# A minibinder on the surface of 2-C-methyl-D-erythritol 2,4-cyclodiphosphate synthase

On bacterial 2-C-methyl-D-erythritol 2,4-cyclodiphosphate synthase lies a patch of helices and loops where exposed hydrophobic side chains sit among acidic and other polar ones. An 81-residue minibinder covered this patch with its first two helices and the loop between them.

Target sequence: MLVGIGFDIHRHSQEDALYLGGLKIDGPGFEAHSDGDILLHTLCDALLGALSKKDLGHYFPSNSETPKKISSVEMLEEVLRIIDYKKYIVNNIDIIVISQVINVANIRTELVENLGILLNIDTSKINIKGKTTDNIGTIGSKEASACQTIISLSHA

Starting binder: SAKREYLNLKRRFQRLTKQGKRFKKRGIDKRERRTFLRQFKIKERFLKAFIKRYPKARRYIRRAKRYKKKAKYYYKLFKAQ

Here is the predicted structure of the unmutated complex.
């Protein structure tokens, strides 16, 4: 059994569309070189970490070598190729979205179903929770949102 | 087994069809559209690999093609946008 973890936090941007889990949702987007999808970023880091690979920033540095406006879905697809994903079985995925802006409860079913498509797994393996920070700090003031993902893998 | 791999293909196309129905109802964003089109092509490649591996599993191939056809309706709908 292999375990990986990912954490990401991004400042919100009023000029950008908000993407989470590969879906466009209502609210201010993220300031990032990509579309700033914190859920997919942490999923990528969790996958890479489970296999003792380098982190997402190694494979997609924020510079001219990474295509501007690359979607986080495209980054995930490349990560799946890097790790040779077909050789593994996902045991489960647990996700926490920490935000005063994003109400995960309203979109949980859509998120889980879309992640099932992207990862080619049963949605019963995916859990997503939402938390606030009680109006404390940069997340509590709605300046930023964060995500953490844990994934468990076995060899196929 | 051919049956197990067929069931996986069935589920993959069914999920795309369900997602296509949701996007048709609520509208689809440019990035969501790009993702949907790519995911359909990925699942199409899985079907091609299945046919190559189990060429004599004619009933399963025919059924998988029917599930692909349902998802392909949404692929064509969004590609035309």
């Amino acid at each position: 059994m292999l375990v990986g973890i990912g954490f990401d936090i991004h400042r919100h941007s009023q000029e950008d569309a908000l993407y989470l889990g590969g879906l466009k949702i209502d609210g201010p987007g993220f300031e990032a070189h990509s579309d700033g999808d914190i859920l997919l970023h942490t999923l990528c880091d969790a996958l890479l970490g489970a296999l003792s690979k380098k982190d997402l920033g190694h494979y997609f540095p924020s510079n001219s070598e990474t295509p501007k406006k690359i979607s986080s879905v495209e980054m995930l697809e490349e990560v799946l190729r890097i790790i040779d994903y077909k050789k593994y079985i996902v045991n489960n995925i647990d996700i926490i979205v920490i935000s005063q802006v994003i109400n995960v409860a309203n979109i949980r079913t859509e998120l889980v179903e879309n992640l099932g498509i992207l990862l080619n797994i049963d949605t019963s393996k995916i859990n997503i929770k939402g938390k606030t920070t009680d109006n404390i700090g940069t997340i509590g003031s709605k300046e930023a949102s964060a995500c953490q993902t844990i994934i468990s893998l076995s060899h196929a | 087994s051919a049956k197990r791999e067929y069931l996986n293909l069935k589920r993959r196309f069914q999920r795309l069809t369900k997602q296509g129905k949701r996007f048709k109802k609520r509208g689809i964003d440019k990035r969501e559209r790009r993702t949907f089109l790519r995911q359909f092509k990925i699942k199409e490649r899985f079907l091609k690999a299945f046919i190559k591996r189990y060429p004599k599993a004619r009933r399963y191939i025919r059924r998988a093609k029917r599930y692909k056809k349902k998802a392909k309706y949404y692929y064509k709908l969004f590609k035309a946008q």

Every structure and outcome here came from computation, with nothing measured at the bench. Each variant carried one binder mutation and was compared with the working design, meaning the best design up to that point.

## The target's loops and acidic side chains

Arg31→Val changed a residue early in the binder's second helix. The arginine lay against the target's Tyr19, formed a salt bridge with its Asp35 and hydrogen-bonded to its Lys69 backbone. With valine in place, the binder was predicted to fall far short of the starting design. It could no longer be placed with confidence, probably because a short, nonpolar side chain could supply neither polar link.

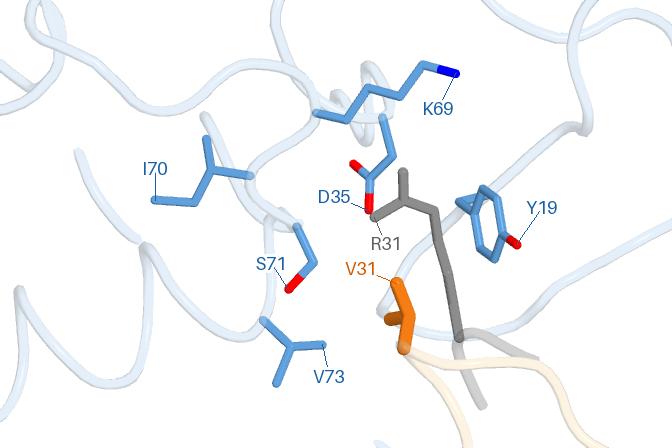
Arg31→Val near target Tyr19, Asp35 and Lys69, with the old side chain in gray, the new one in orange and target residues in blue. In every panel, a dashed line is a polar contact in that particular model; the text goes by what most predictions agree on, which may be fewer bonds.

Next door, Glu32→Lys reversed the charge of a residue that rested on the target's Leu23 and Lys24 and hydrogen-bonded to the latter's backbone. This variant was predicted to bind far worse, and no reliable arrangement emerged. A lysine side chain cannot accept a hydrogen bond as glutamate does, and it may also have repelled the target's Lys24.

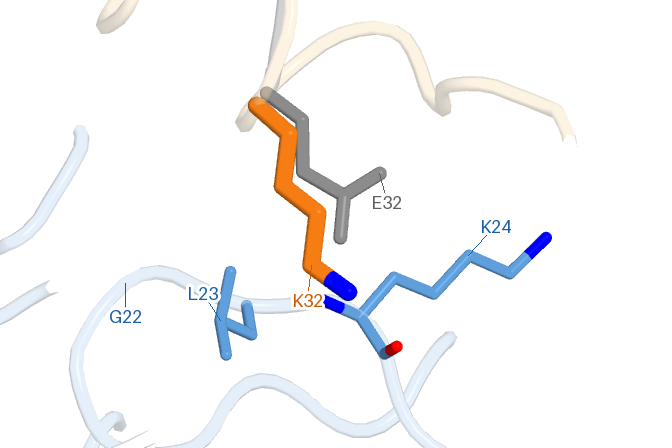
Glu32→Lys, laid onto the earlier design's pose, beside target Leu23 and Lys24.

In the first helix, Arg22→Tyr replaced an arginine that leaned on the target's Glu110 and paired with its charge. According to the predictions, the mutation boosted binding, and it entered the working design. Tyrosine kept the packing without the salt bridge, while the binder's Arg26 gained a hydrogen bond to the target's Lys24 backbone. The stiffer ring, that new bond or both may have helped.

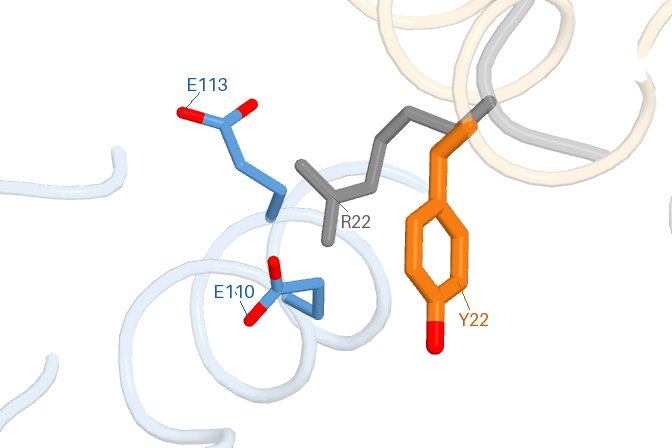
Arg22→Tyr beside target Glu110 and Glu113.

Arg38→His altered a second-helix residue that lay against the target's Glu77 in another salt bridge. With histidine, the modelled association seemed to hold, and the working design kept arginine. The shorter side chain only grazed Glu77, suggesting that this charge pair contributed little overall.

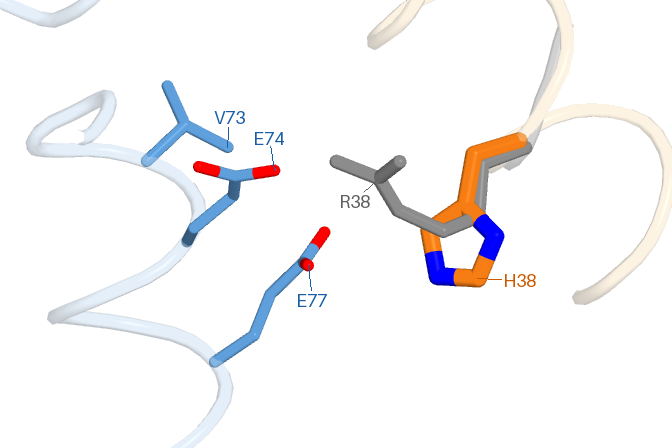
Arg38→His with target Val73, Glu74 and Glu77.

## Around the target's Ile117 and Asn120

Farther along the second helix, Lys43→Leu removed an amine that hydrogen-bonded to the target's Asn120 and to its Ile117 backbone. Predicted affinity declined steeply, and the binder's position became uncertain. Leucine has no side-chain donor, so it probably left those polar groups without a partner.

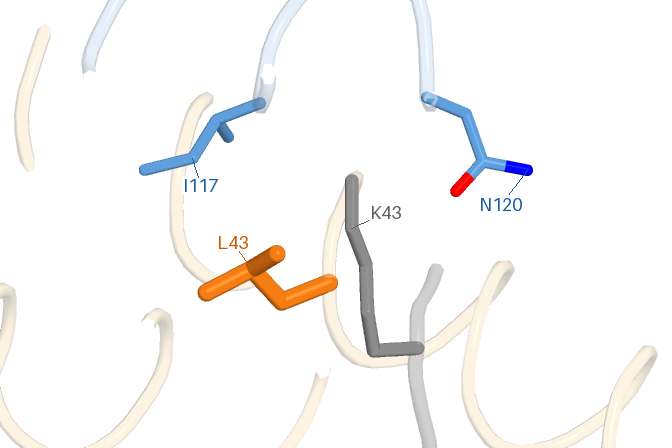
Lys43→Leu next to target Ile117 and Asn120.

Gln39→Met, one turn back, replaced a glutamine nestled against the target's Ile117 and Leu118. The mutation greatly weakened the computed interaction, leaving no trustworthy placement. The contacts did not explain this, since methionine would ordinarily suit such hydrophobic neighbours.

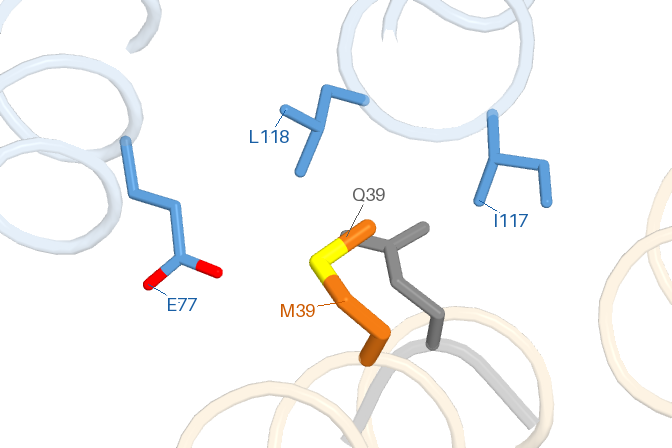
Gln39→Met among target Glu77, Ile117 and Leu118.

On the first helix, Arg15→Lys exchanged one positive residue for another where arginine touched the target's Ile117 and formed a salt bridge with its Asp122. With lysine in place, the binder did far worse than the working design in the predictions and found no convincing fit. Positive charge was apparently not enough, and the way the side chain covered the surface may have mattered more.

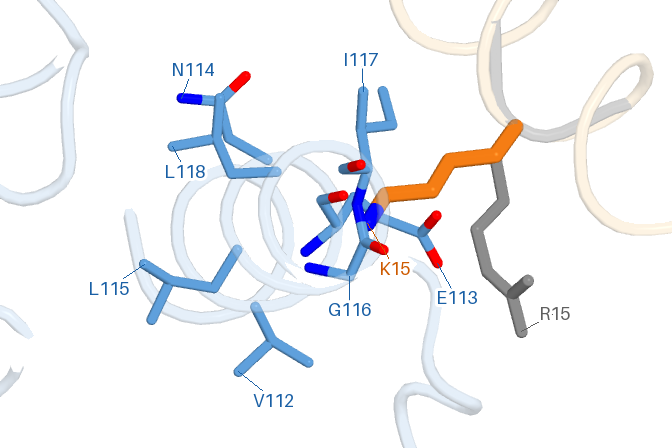
Arg15→Lys, superimposed on the earlier design's pose, near target Glu113, Gly116 and Ile117.

Arg12→Gln shortened a first-helix side chain that only brushed the target's Asn120. This variant was predicted to bind far better and became the working design. Glutamine settled against Asn120 and hydrogen-bonded to the target's Gly116 backbone, while the binder's Arg15 gained a salt bridge with the target's Glu113. Backbone carbonyls are often exposed where a helix ends, and the amide seems to have had a suitable length to meet one.

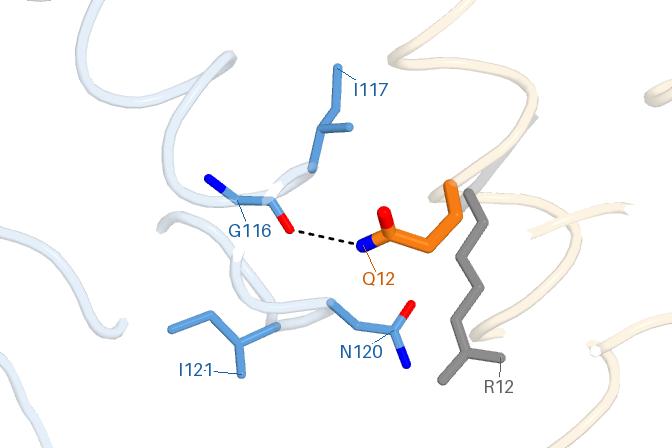
Arg12→Gln with target Gly116, Ile117, Asn120 and Ile121.

Back on the second helix, Lys43→Asn put a neutral polar residue in place of the lysine bonded to the target's Asn120 and Ile117 backbone. In the calculations, this severely compromised binding. Asparagine made no lasting contact with the target. The binder's Gln12 also switched its backbone partner from target Gly116 to Ile117, and its Arg15 gained a bond to the target's Ile121 backbone. Together with the leucine result, this suggested that position 43 needed both reach and a hydrogen-bond donor.

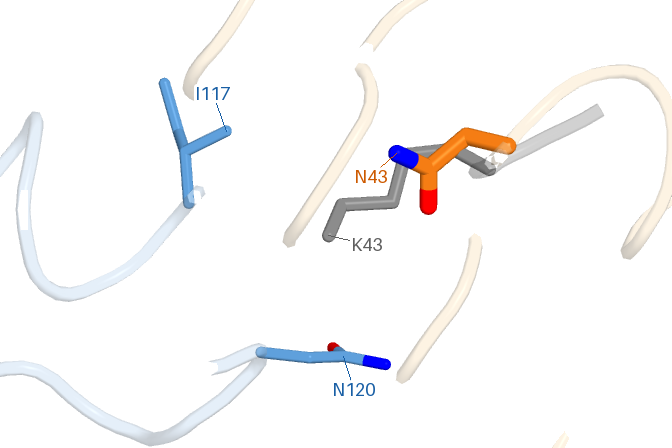
Lys43→Asn next to target Ile117 and Asn120.

## Along the binder's first helix

Asn8→Met changed a residue that had no consistent contact with the target. With methionine, the predicted association stayed about level, and the mutation was not kept. The new side chain reached the target's Asn120, and the binder's Arg11 gained a salt bridge with target Asp122, but the binder's Lys43 lost its hydrogen bond to Asn120. The gains and the loss may have cancelled.

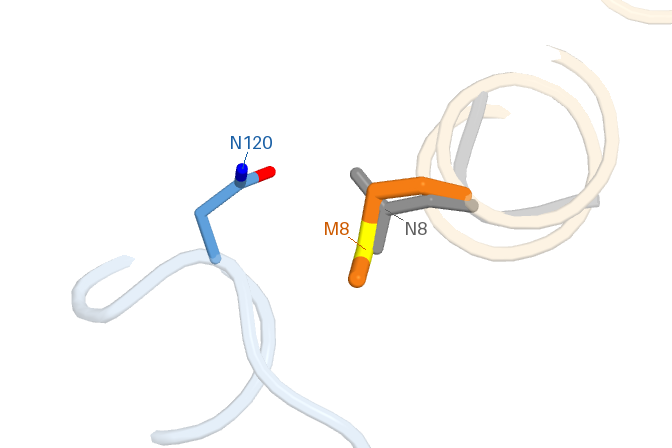
Asn8→Met beside target Asn120.

Leu16→Gln introduced an amide where leucine sat against the target's Ile117. Computed affinity dropped sharply, and the complex had no well-defined arrangement. The likely cost was trading a hydrophobic contact for a polar group that isoleucine's side chain could not satisfy.

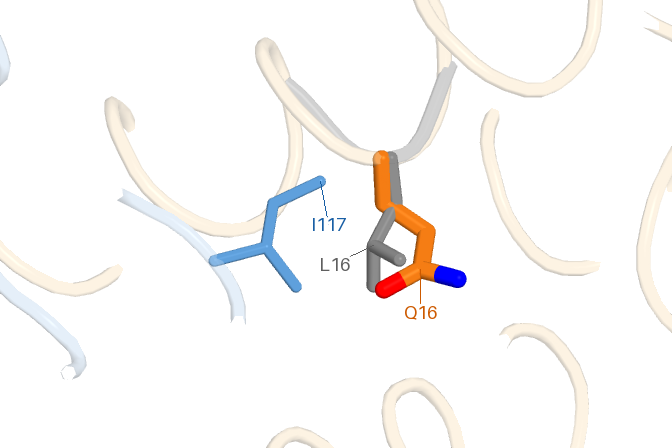
Leu16→Gln, laid onto the earlier design's pose, beside target Ile117.

Arg15→Leu removed the charge from a residue that formed salt bridges with the target's Glu113 and Asp122 and touched its Ile117 and Thr123. The mutation strengthened the predicted interaction and was carried forward. Leucine fitted against the target's Glu113, Gly116, Ile117 and Thr123, while the binder's Arg11 took over the pairing with Asp122. As the lysine variant had hinted, this spot seemed to reward nonpolar coverage more than charge.

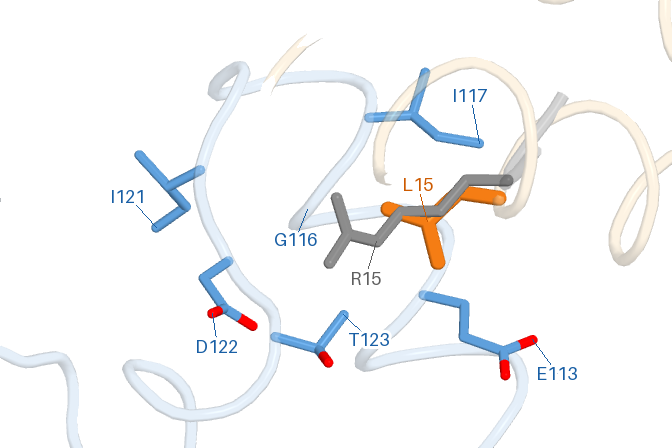
Arg15→Leu among target Glu113, Gly116, Ile117, Asp122 and Thr123.

Near the end of the helix, Arg26→Asp replaced an arginine that hydrogen-bonded to the target's Lys24 backbone. With aspartate in place, the binder was predicted to trail the working design by a wide margin, and its placement was unreliable. Aspartate is short and cannot donate that bond, and its charge may have been unwelcome near the target's Glu110.

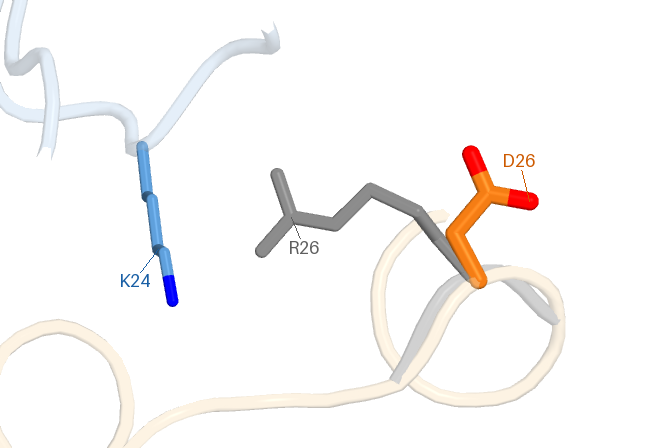
Arg26→Asp, superimposed on the earlier design's pose, near target Lys24.

Leu15→His put a ring where leucine contacted the target's Glu113, Gly116, Ile117 and Thr123. This variant was expected to bind far worse, and it yielded no dependable complex. A flat, polar imidazole probably matched neither leucine's hydrophobic fit nor arginine's reach to the surrounding acids.

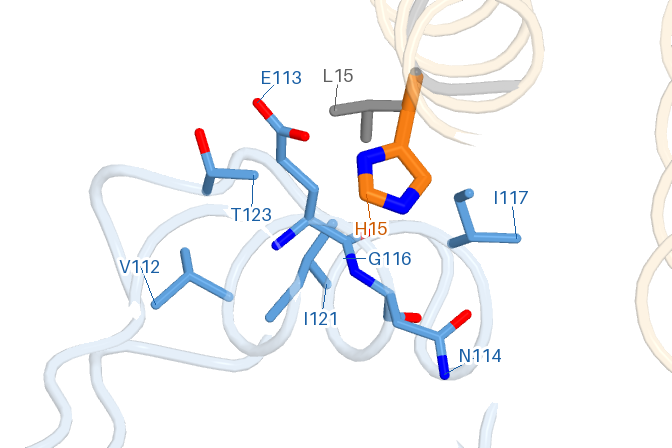
Leu15→His, laid onto the earlier design's pose, near target Glu113, Gly116, Ile117 and Thr123.

## Facing the target's Asn120, Glu113 and Tyr19

In the second helix, Phe46→Arg replaced a ring that rested on the target's Asn120. By the predictions, the change appeared neutral, so phenylalanine stayed. Arginine lay against the same residue, suggesting that this contact did not require an aromatic side chain.

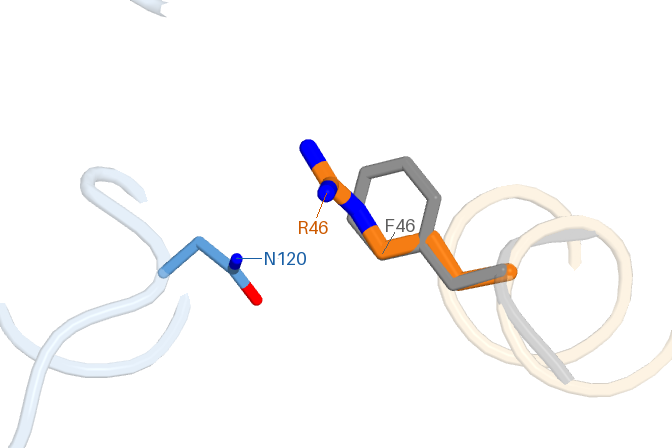
Phe46→Arg beside target Asn120.

Lys18→Gln neutralized a first-helix residue that skimmed the target's Glu113. With glutamine, the modelled association seemed to hold, and lysine was retained. Glutamine made fuller contact with Glu113, and the binder's Gln19 gained a hydrogen bond to that glutamate. Such polar contacts may have done little more than replace interactions with water.

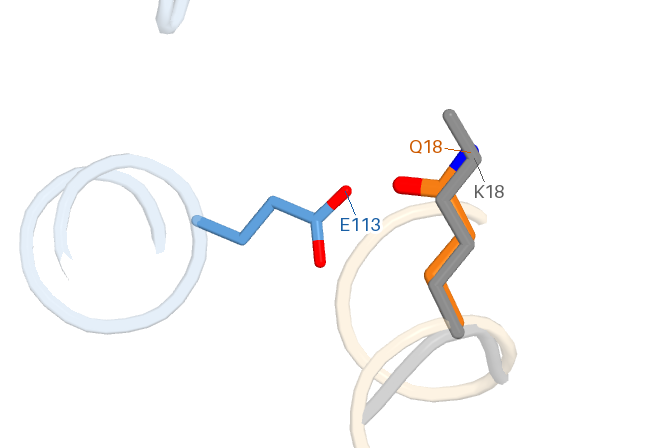
Lys18→Gln beside target Glu113.

In the binder's loop, Asp29→Asn changed a residue that sat against the target's Tyr19 and Lys24, with a hydrogen bond to the first and a salt bridge to the second. Predicted affinity held steady, and the working design was unchanged. Asparagine kept only the hydrogen bond, and the binder's Glu32 lost its packing against the target's Leu23 and Lys24. The charge at position 29 therefore seemed dispensable.

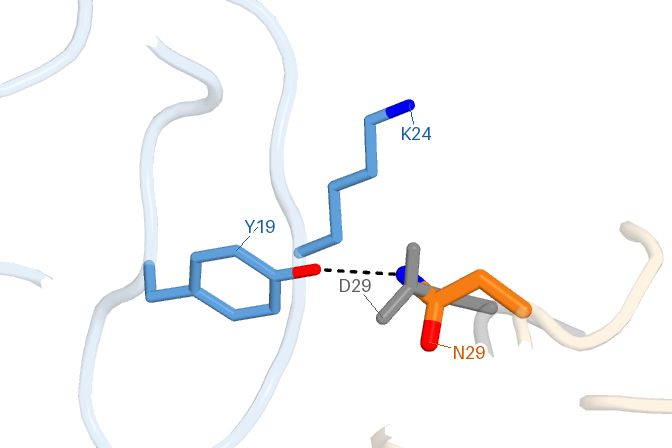
Asp29→Asn with target Tyr19 and Lys24.

Phe46→Tyr added a hydroxyl to the ring lying on the target's Asn120. It left the computed interaction essentially alone and was not adopted. Tyrosine made the same contact, with no apparent benefit from the extra group.

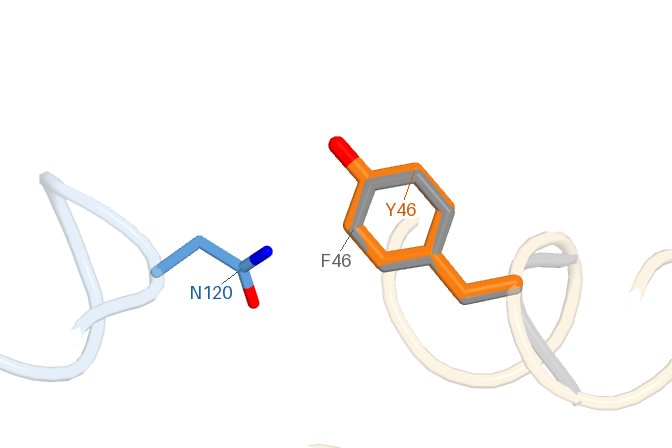
Phe46→Tyr beside target Asn120.

## The whole interface

The best design overall carried Arg12→Gln/Arg15→Leu/Arg22→Tyr. It was predicted to bind far better than the starting design, with a confidently modelled interface.

Final binder: SAKREYLNLKRQFQLLTKQGKYFKKRGIDKRERRTFLRQFKIKERFLKAFIKRYPKARRYIRRAKRYKKKAKYYYKLFKAQ

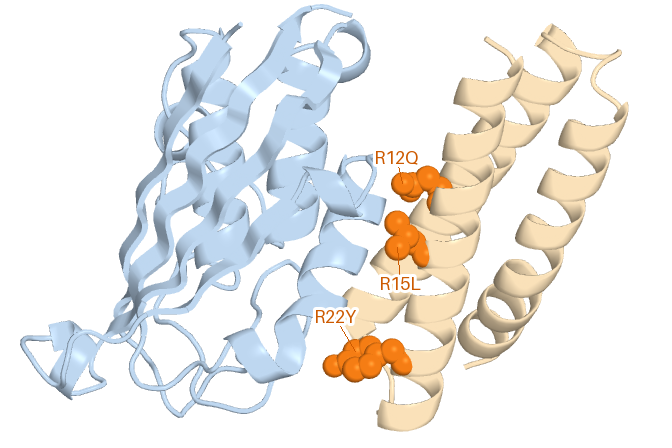
The final complex, with the target in pale blue, the binder in pale orange and the side chains changed by Arg12→Gln/Arg15→Leu/Arg22→Tyr as orange spheres.

The predictions favored hydrophobic cover over the target's Ile117, supplied by the binder's Leu15 and Leu16, flanked by donors able to reach the target's backbone: glutamine at binder position 12 and lysine at 43. They also preferred tyrosine to arginine at 22 and glutamine to methionine at 39. Against the target's loops, they favored keeping the binder's Arg26, Arg31 and Glu32, each with a specific polar partner.

Binder positions 8, 18, 29, 38 and 46 tolerated the substitutions tried, and several salt bridges appeared expendable. The changes to avoid, by these predictions, were charge reversals at 26 and 32, shorter uncharged side chains at 31 and 43, a polar residue at 16, and lysine or histidine at 15.